Client: The target, a phage tail protein from Butyricicoccus, has this sequence: MEKSPQLIINGIQLPFVSNDRYRGYEDELGIVETMADGSSVFEIQGMVWRVNYSCDKLPDDTLRALLPLLRRKQELSVAFVPEGETTMWSAVMFCDSLPTRPSVAFAKAGAPVWHNLAFTLREVYAHD

The starting minibinder is: SSERVKELAREFGVSRSTADRYFWAILGALIERARKANGGKKPVKLDFDKLWKEAERKLEEFLKSQ

Structure prediction before any mutation:
Amino acid sequence: MEKSPQLIINGIQLPFVSNDRYRGYEDELGIVETMADGSSVFEIQGMVWRVNYSCDKLPDDTLRALLPLLRRKQELSVAFVPEGETTMWSAVMFCDSLPTRPSVAFAKAGAPVWHNLAFTLREVYAHD
Amino acid sequence: SSERVKELAREFGVSRSTADRYFWAILGALIERARKANGGKKPVKLDFDKLWKEAERKLEEFLKSQ
């Protein structure tokens, strides 16, 4: 498990992170409808995969490739490890949060290293 | 990086980061192909070990062609 990647977005591997920084889970996509008599009905539209991810450190080349993809509301090819699974699944997802703005640290002669990237992904289309 | 990607980097005289980038691009393409073979929009459980080994083979083929 720790040897396998955890999250890949459009062919970009993200750093493997601890349990408290990664969650790949299935969620119900539903709406609440208010009826003419004032009552409410909860209607399930389907199931979607969601991924919550945060990391402490990110290489500069990875951030430069990844951040524009996350900031554009576009379909992404995502491979992730769902809760209760031991292998990766692939799904079409989009970034449904505003990614955090990572902070930078510079070594005197080194490339920048970025800290504290966090974002969430949701499956574009509900599945049965 | 996997040990195989590191071996290939040494063998063909490329940096580990370069070989790693090529590997992940290849693996990403194989993952997308596997999903598209199943309609393209449905989630797909991957035979990840198989895809990983295929990406290693394709990386070697690519590096040989350089």

Where do they meet?

Consultant: The binder's second and third helices cover a largely nonpolar target patch at Pro5, Ile8, Ala79 and Met88. The loop between them runs along the target's Met88 to Ser90, pairing backbone to backbone. All structures here, and all verdicts on binding, are computed rather than measured. Replaced residues are always the binder's, and the partners they touch are the target's.

Client: Phe48, in the third helix, rests on Pro5, Ile8 and Met88. True or false: F48Y strengthens predicted binding.

Consultant: False; it weakens. Tyr48 keeps Pro5 and Met88 but trades Ile8 for Ser4. Its hydroxyl may suit this greasy patch poorly.

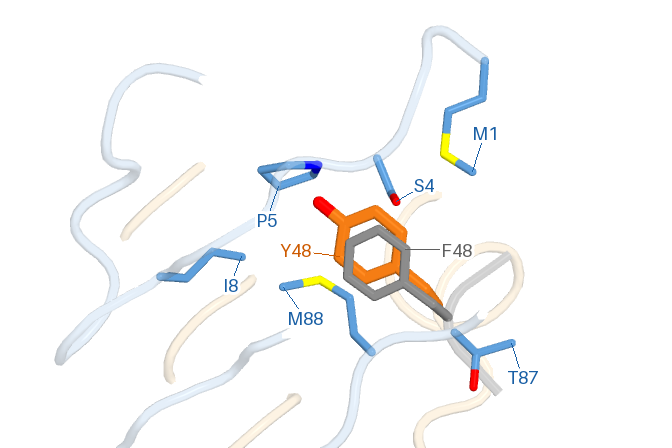
F48Y near target Pro5, Ile8 and Met88, with the old side chain gray, the new one orange and the target blue. Dashes in these pictures mark polar contacts in a single prediction; the discussion ignores those that don't recur across predictions.

Client: Ile31, in the second helix, touches Ala79. With I31M, would the binder hold on more firmly?

Consultant: No, far less firmly in the prediction, although Met31 reaches both Ala79 and Ile8. A compact, branched side chain may fit better than a long, flexible one.

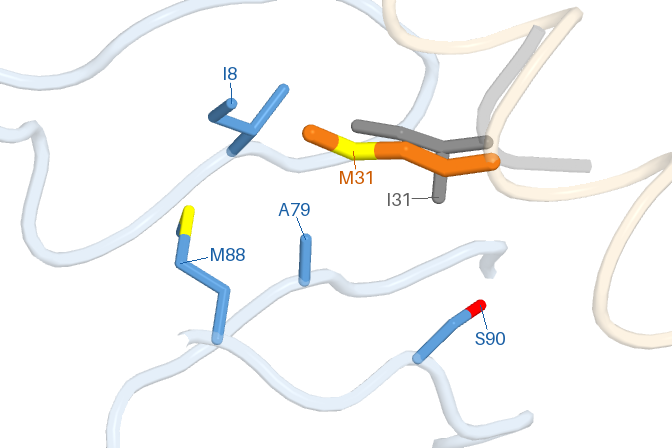
I31M beside target Ile8 and Ala79.

Client: Trp52, in the third helix, lies against Pro5. Does W52K make the association less stable?

Consultant: No, predicted stability is about the same. Lys52 forms a salt bridge with Glu2, perhaps offsetting the lost packing. The start remains the running best.

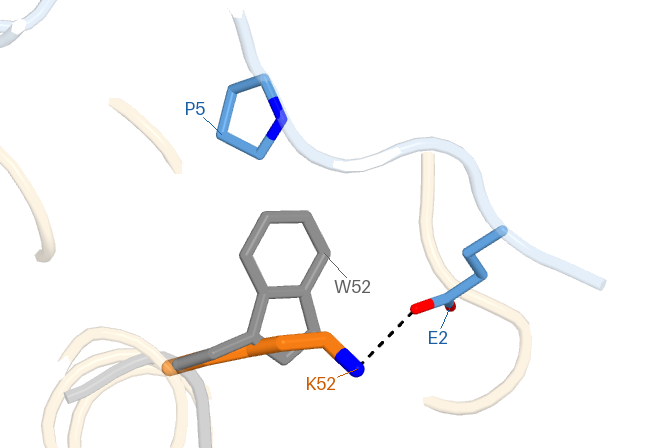
W52K with target Glu2 and Pro5.

Client: Ile31 touches Ala79, Arg35 lies across Ser90 to Val92, and Val44's backbone bonds to Ser90. True or false: I31F+R35W+V44F improves predicted binding.

Consultant: False; it falls sharply, and no reliable bound structure emerges. Three aromatics may crowd the interface, but none can be singled out.

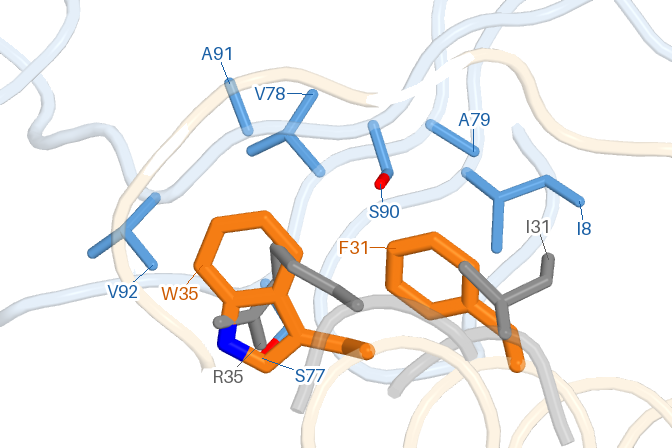
I31F and R35W near target Ala79, Ser90 and Val92.

Client: In the loop, Pro43 nestles among Trp49, Trp89, Ala91, Glu123 and His127. Leu46 covers Met88 to Ser90, its backbone bonding to Thr87 and Met88. Would P43F+L46H give a firmer hold?

Consultant: No, a much looser one is predicted. Phe43 loses Ala91 and Glu123, while His46 gains a hydrogen bond to Ser90 but stops packing against Met88. Losing proline's rigidity or leucine's nonpolar surface could be responsible.

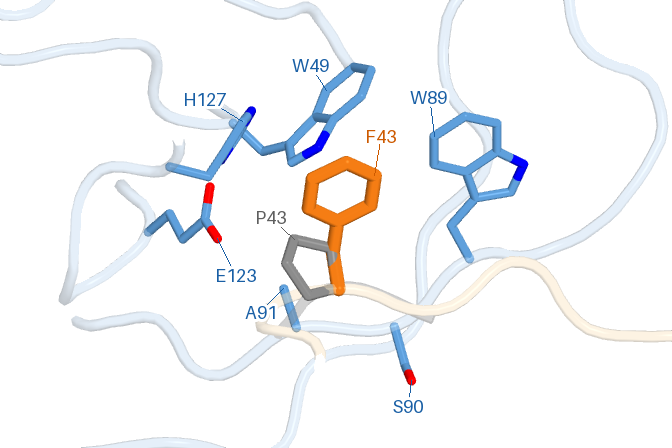
P43F among target Trp49, Trp89 and His127.

Client: Take those two loop residues again, plus Phe48 on the nonpolar patch. Does P43Y+L46F+F48I destabilize the complex?

Consultant: Yes, greatly, by prediction. Tyr43 loses Glu123, Phe46 reaches Ala79 but drops the Thr87 bond, and Ile48 loses Ile8. Shape probably matters here as well as hydrophobicity.

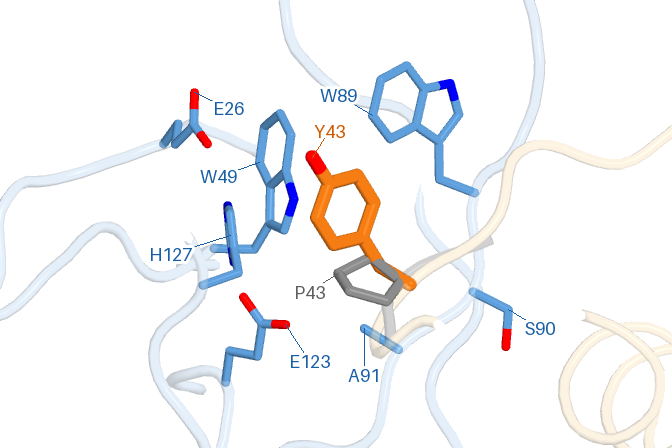
P43Y near target Trp49, Trp89 and Glu123.

Client: Trp24, in the second helix, touches Pro5, Ile8 and Gln13; loop residue Lys41 touches Tyr125; Leu46 covers Met88 to Ser90. True or false: W24Y+K41G+L46I strengthens predicted binding.

Consultant: False; it weakens. Tyr24 adds a hydrogen bond to Gln13, but Gly41 gives up Tyr125 and Ile46 loses the Thr87 bond. Either loop change might outweigh the gain.

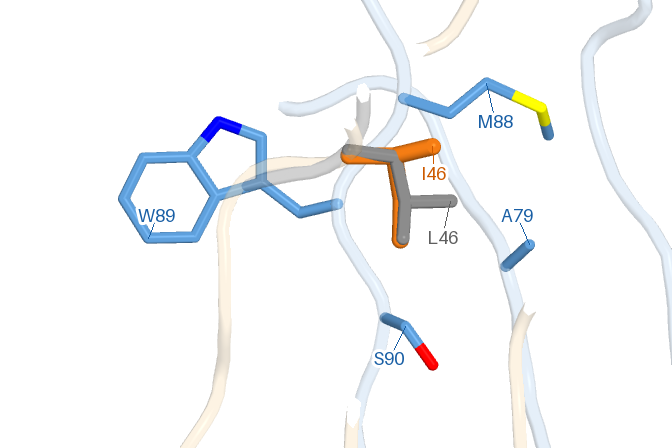
L46I beside target Met88, Trp89 and Ser90.

Client: Again Trp24 is on the nonpolar patch and Lys41 on Tyr125. Would W24Y+K41R hold more firmly?

Consultant: Yes, more firmly in the prediction, and this becomes the running best. Tyr24 leaves Pro5 but hydrogen-bonds to Gln13. Arg41 packs against and hydrogen-bonds to Tyr125, and forms a salt bridge with Glu75. Both plausibly help by pairing with polar neighbors.

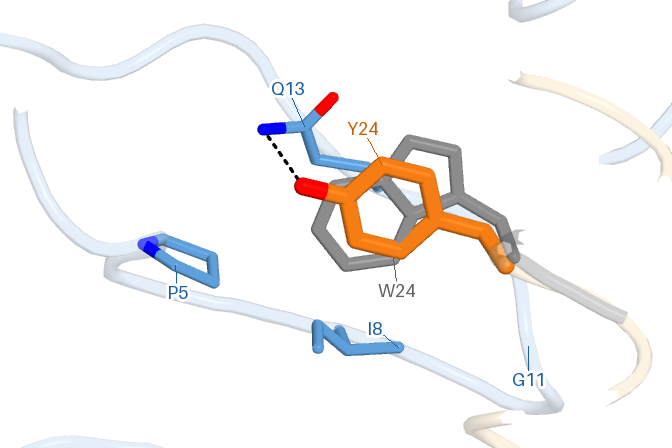
W24Y with target Pro5, Ile8 and Gln13.

Client: Gly28, in the second helix, just brushes Gly11. Does G28S make the association less stable?

Consultant: Yes, predicted stability drops. Ser28 bonds to Gly11's backbone, but the binder's Ile31 loses Ala79. Even a small side chain may wedge the helix away.

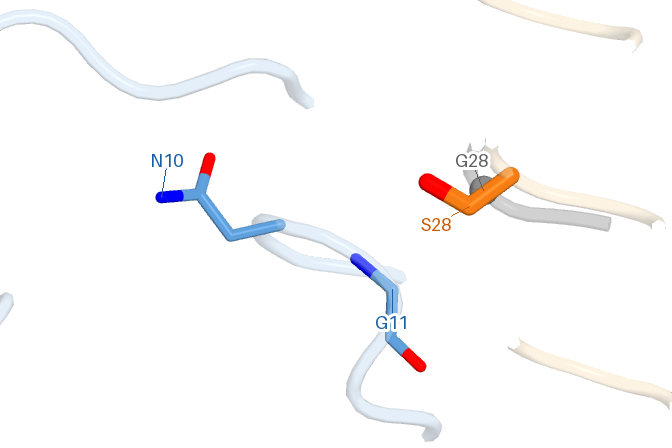
G28S beside target Asn10 and Gly11.

Client: Leu46 and Phe48 both touch Met88, and Phe48 also touches Pro5. True or false: L46I+F48Y improves predicted binding.

Consultant: False; it gets much weaker. The contacts survive, with Thr87 and Ser4 added, so they don't explain it. F48Y already hurt alone, and isoleucine's different branching may compound that.

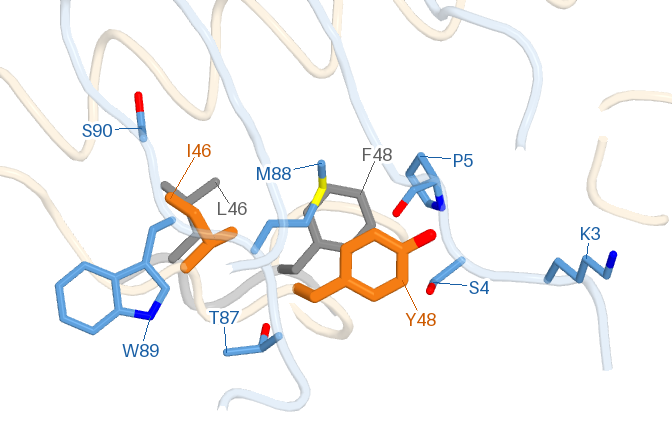
L46I+F48Y around target Pro5, Met88 and Trp89.

Client: In the second helix, Leu27 grazes Ile8 and Glu32 grazes Ser77. Would L27W+E32N tighten the hold?

Consultant: No, the predicted hold is far weaker, with no dependable docking. Tryptophan may lack room, though the asparagine could contribute.

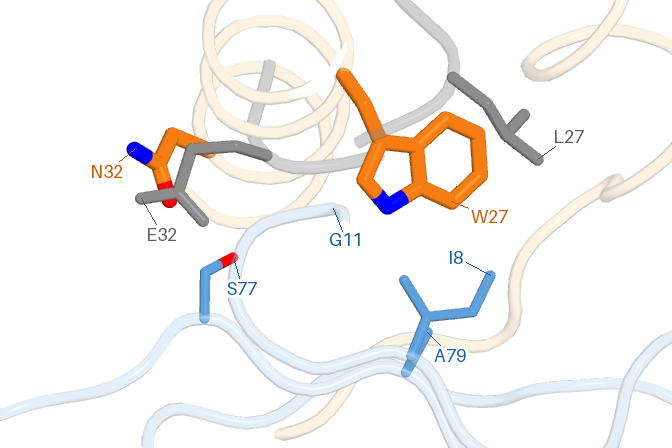
L27W+E32N near target Ile8 and Ser77.

Client: Ser1 barely meets the target's Glu2, while Val44 and Leu46 pair with the backbone of Ser90 and Met88. Does S1K+V44W+L46N destabilize the complex?

Consultant: Yes, severely in the prediction, leaving the binder's placement uncertain. Polar asparagine probably cannot replace leucine's packing, and tryptophan may disturb the loop.

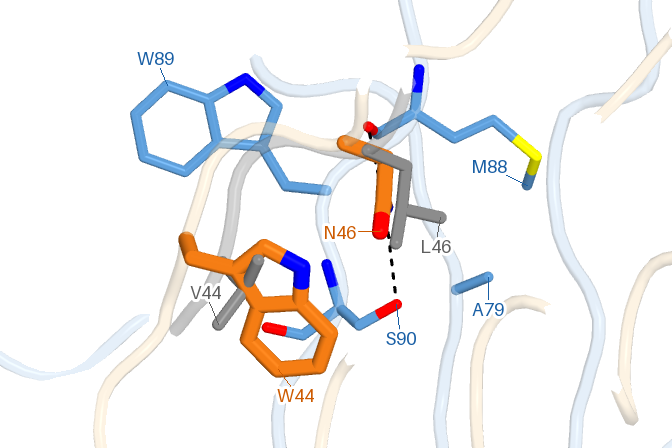
V44W and L46N along target Met88 to Ser90.

Client: Ser2's backbone bonds to the target's Glu2, Arg41 engages Glu75 and Tyr125, and Leu46 covers Met88 to Ser90. True or false: S2I+R41H+L46Q strengthens predicted binding.

Consultant: False; it weakens greatly, with no trustworthy complex. Histidine lacks arginine's reach and steady charge, and glutamine is polar, so either could matter.

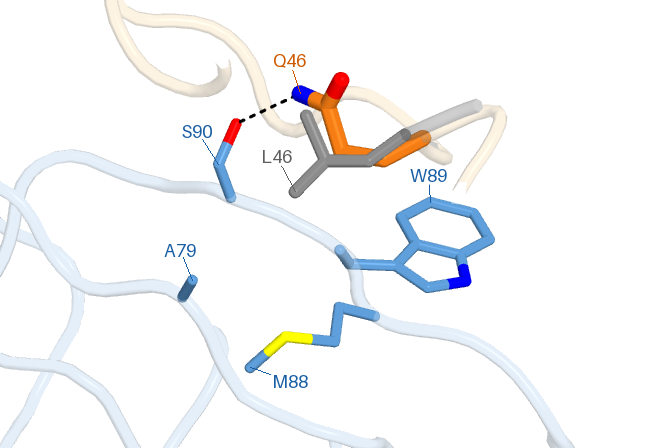
L46Q near target Ala79, Met88 and Ser90.

Client: Ala25, in the second helix, skims Gly11. Would A25V hold more firmly?

Consultant: No, less firmly, as modelled. Val25 still only skims Gly11, so contacts offer no explanation. Valine's poorer fit in helices might.

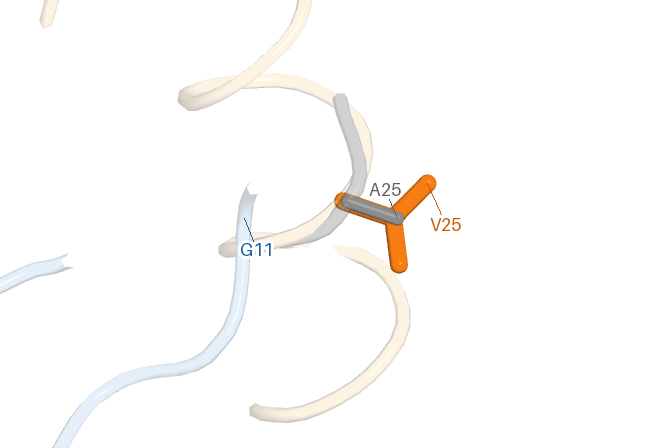
A25V beside target Gly11.

Client: Leu27 grazes Ile8, Arg41 pairs with Glu75, and Leu46 rests on Met88. Does L27I+R41E+L46K make the association less stable?

Consultant: Yes, far less by prediction, and no convincing arrangement appears. Glu41 could repel Glu75, and Lys46 would put a charge on a nonpolar surface.

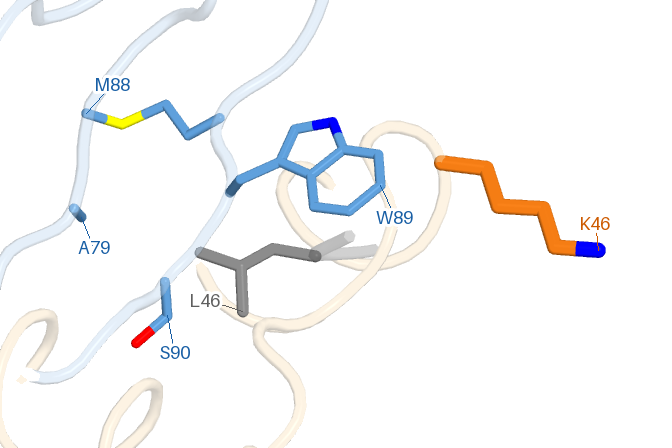
L46K, overlaid on the earlier pose, near target Met88 and Trp89.

Client: Asp20, in the second helix, has no lasting target contact. True or false: D20N improves predicted binding.

Consultant: True, and it joins the running best. Asn20 hydrogen-bonds to Gln13, and the binder's Phe48 regains Ile8. An amide can donate as well as accept hydrogen bonds, which probably suits glutamine.

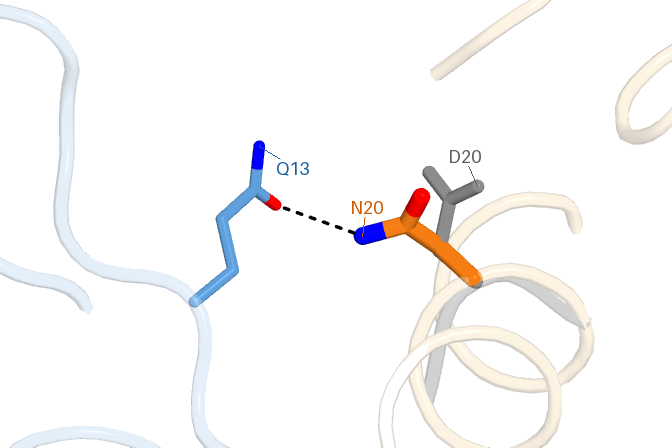
D20N with target Gln13.

Client: Glu56, in the third helix, also lacks a steady partner. Would E56F give a firmer hold?

Consultant: No, the predicted hold is about as firm, and the running best stands. Phe56 finds no partner either, and contacts elsewhere merely shuffle.

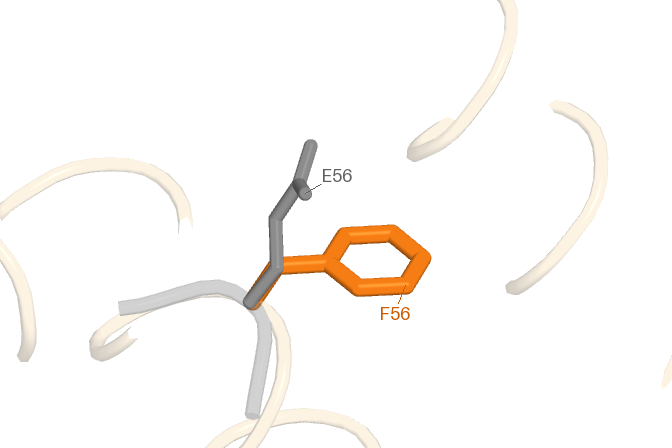
E56F, with no target residue close enough to draw.

Client: Along the second helix, Ser17 and Arg21 hardly reach Asp61, while Arg35 covers Ser90 to Val92. Does S17R+R21L+R35Q destabilize the complex?

Consultant: No, predicted stability rises, making this the running best. Arg17 packs against Pro59, forms a salt bridge with Asp61 and hydrogen-bonds to Thr62. Gln35 keeps the packing and bonds to Ser90 and Ala91's backbone. Leu21 stays marginal. The new polar contacts probably help, though their shares are unknown.

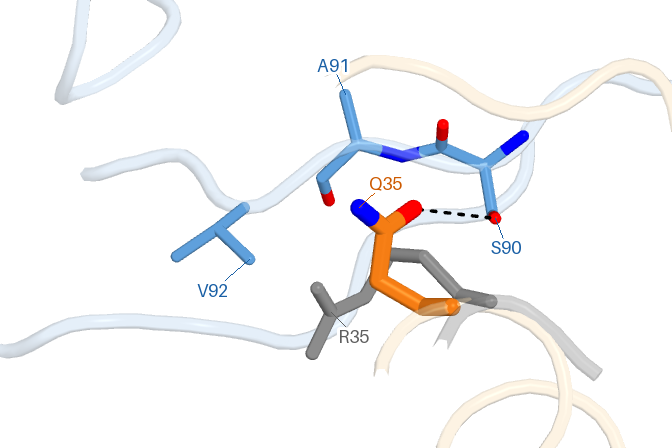
R35Q over target Ser90, Ala91 and Val92.

Client: Loop residue Lys42 has no steady partner, and Leu46 bonds to Met88's backbone. True or false: K42Y+L46P strengthens predicted binding.

Consultant: False; it drops steeply, with no credible bound structure. Proline lacks a backbone NH and could break the pairing, although Tyr42 is not tested alone.

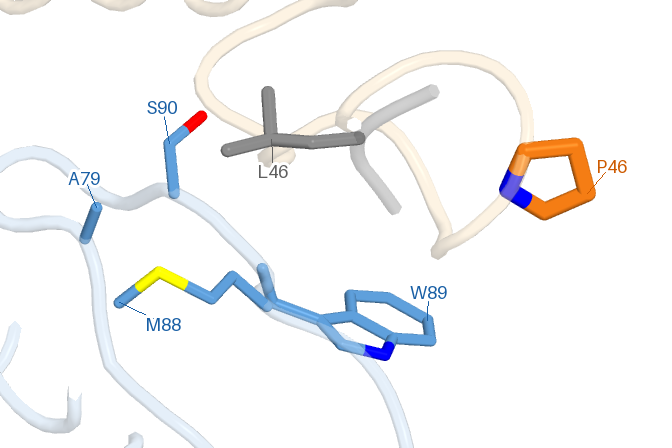
L46P, overlaid on the earlier pose, beside target Met88 to Ser90.

Client: Which design comes out best overall?

Consultant: The one carrying S17R+D20N+R21L+W24Y+R35Q+K41R, predicted to bind far better than the start, with a confidently modelled interface: SSERVKELAREFGVSRRTANLYFYAILGALIERAQKANGGRKPVKLDFDKLWKEAERKLEEFLKSQ

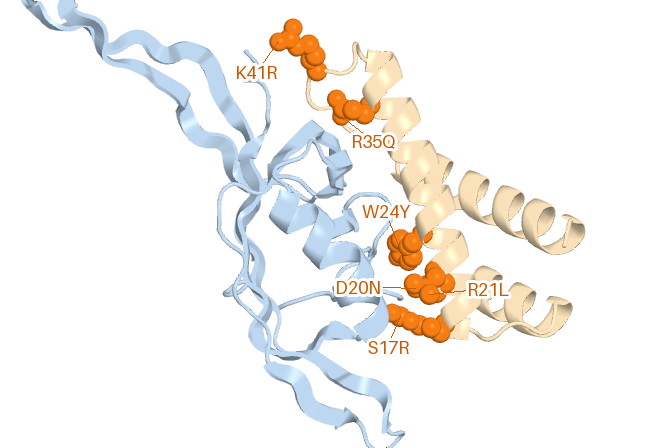
The final complex, with the target pale blue, the binder pale orange and changed side chains as orange spheres.

Client: So what does this target want from a binder?

Consultant: The predictions favor a closely fitted nonpolar core: Ile31 on Ala79, Phe48 on Pro5, Ile8 and Met88, and Pro43 against Trp49 and Trp89. They favor backbone pairing through positions 44 and 46, with leucine at 46. Every variant replacing that leucine fares worse, though always alongside other changes.

Around the core, they favor side chains matched to polar partners: Arg17 at Asp61, Asn20 and Tyr24 at Gln13, and Gln35 at Ser90. Arg41 lies on Tyr125, though its Glu75 salt bridge is absent from the final model. Only Asn20's benefit is shown alone.

Positions 52 and 56 tolerate the replacements tried. The predictions argue against enlarging Ala25 or Gly28 opposite Gly11, methionine at 31, tyrosine at 48, and combinations that put bulky aromatics into the loop or polar residues or proline at 46.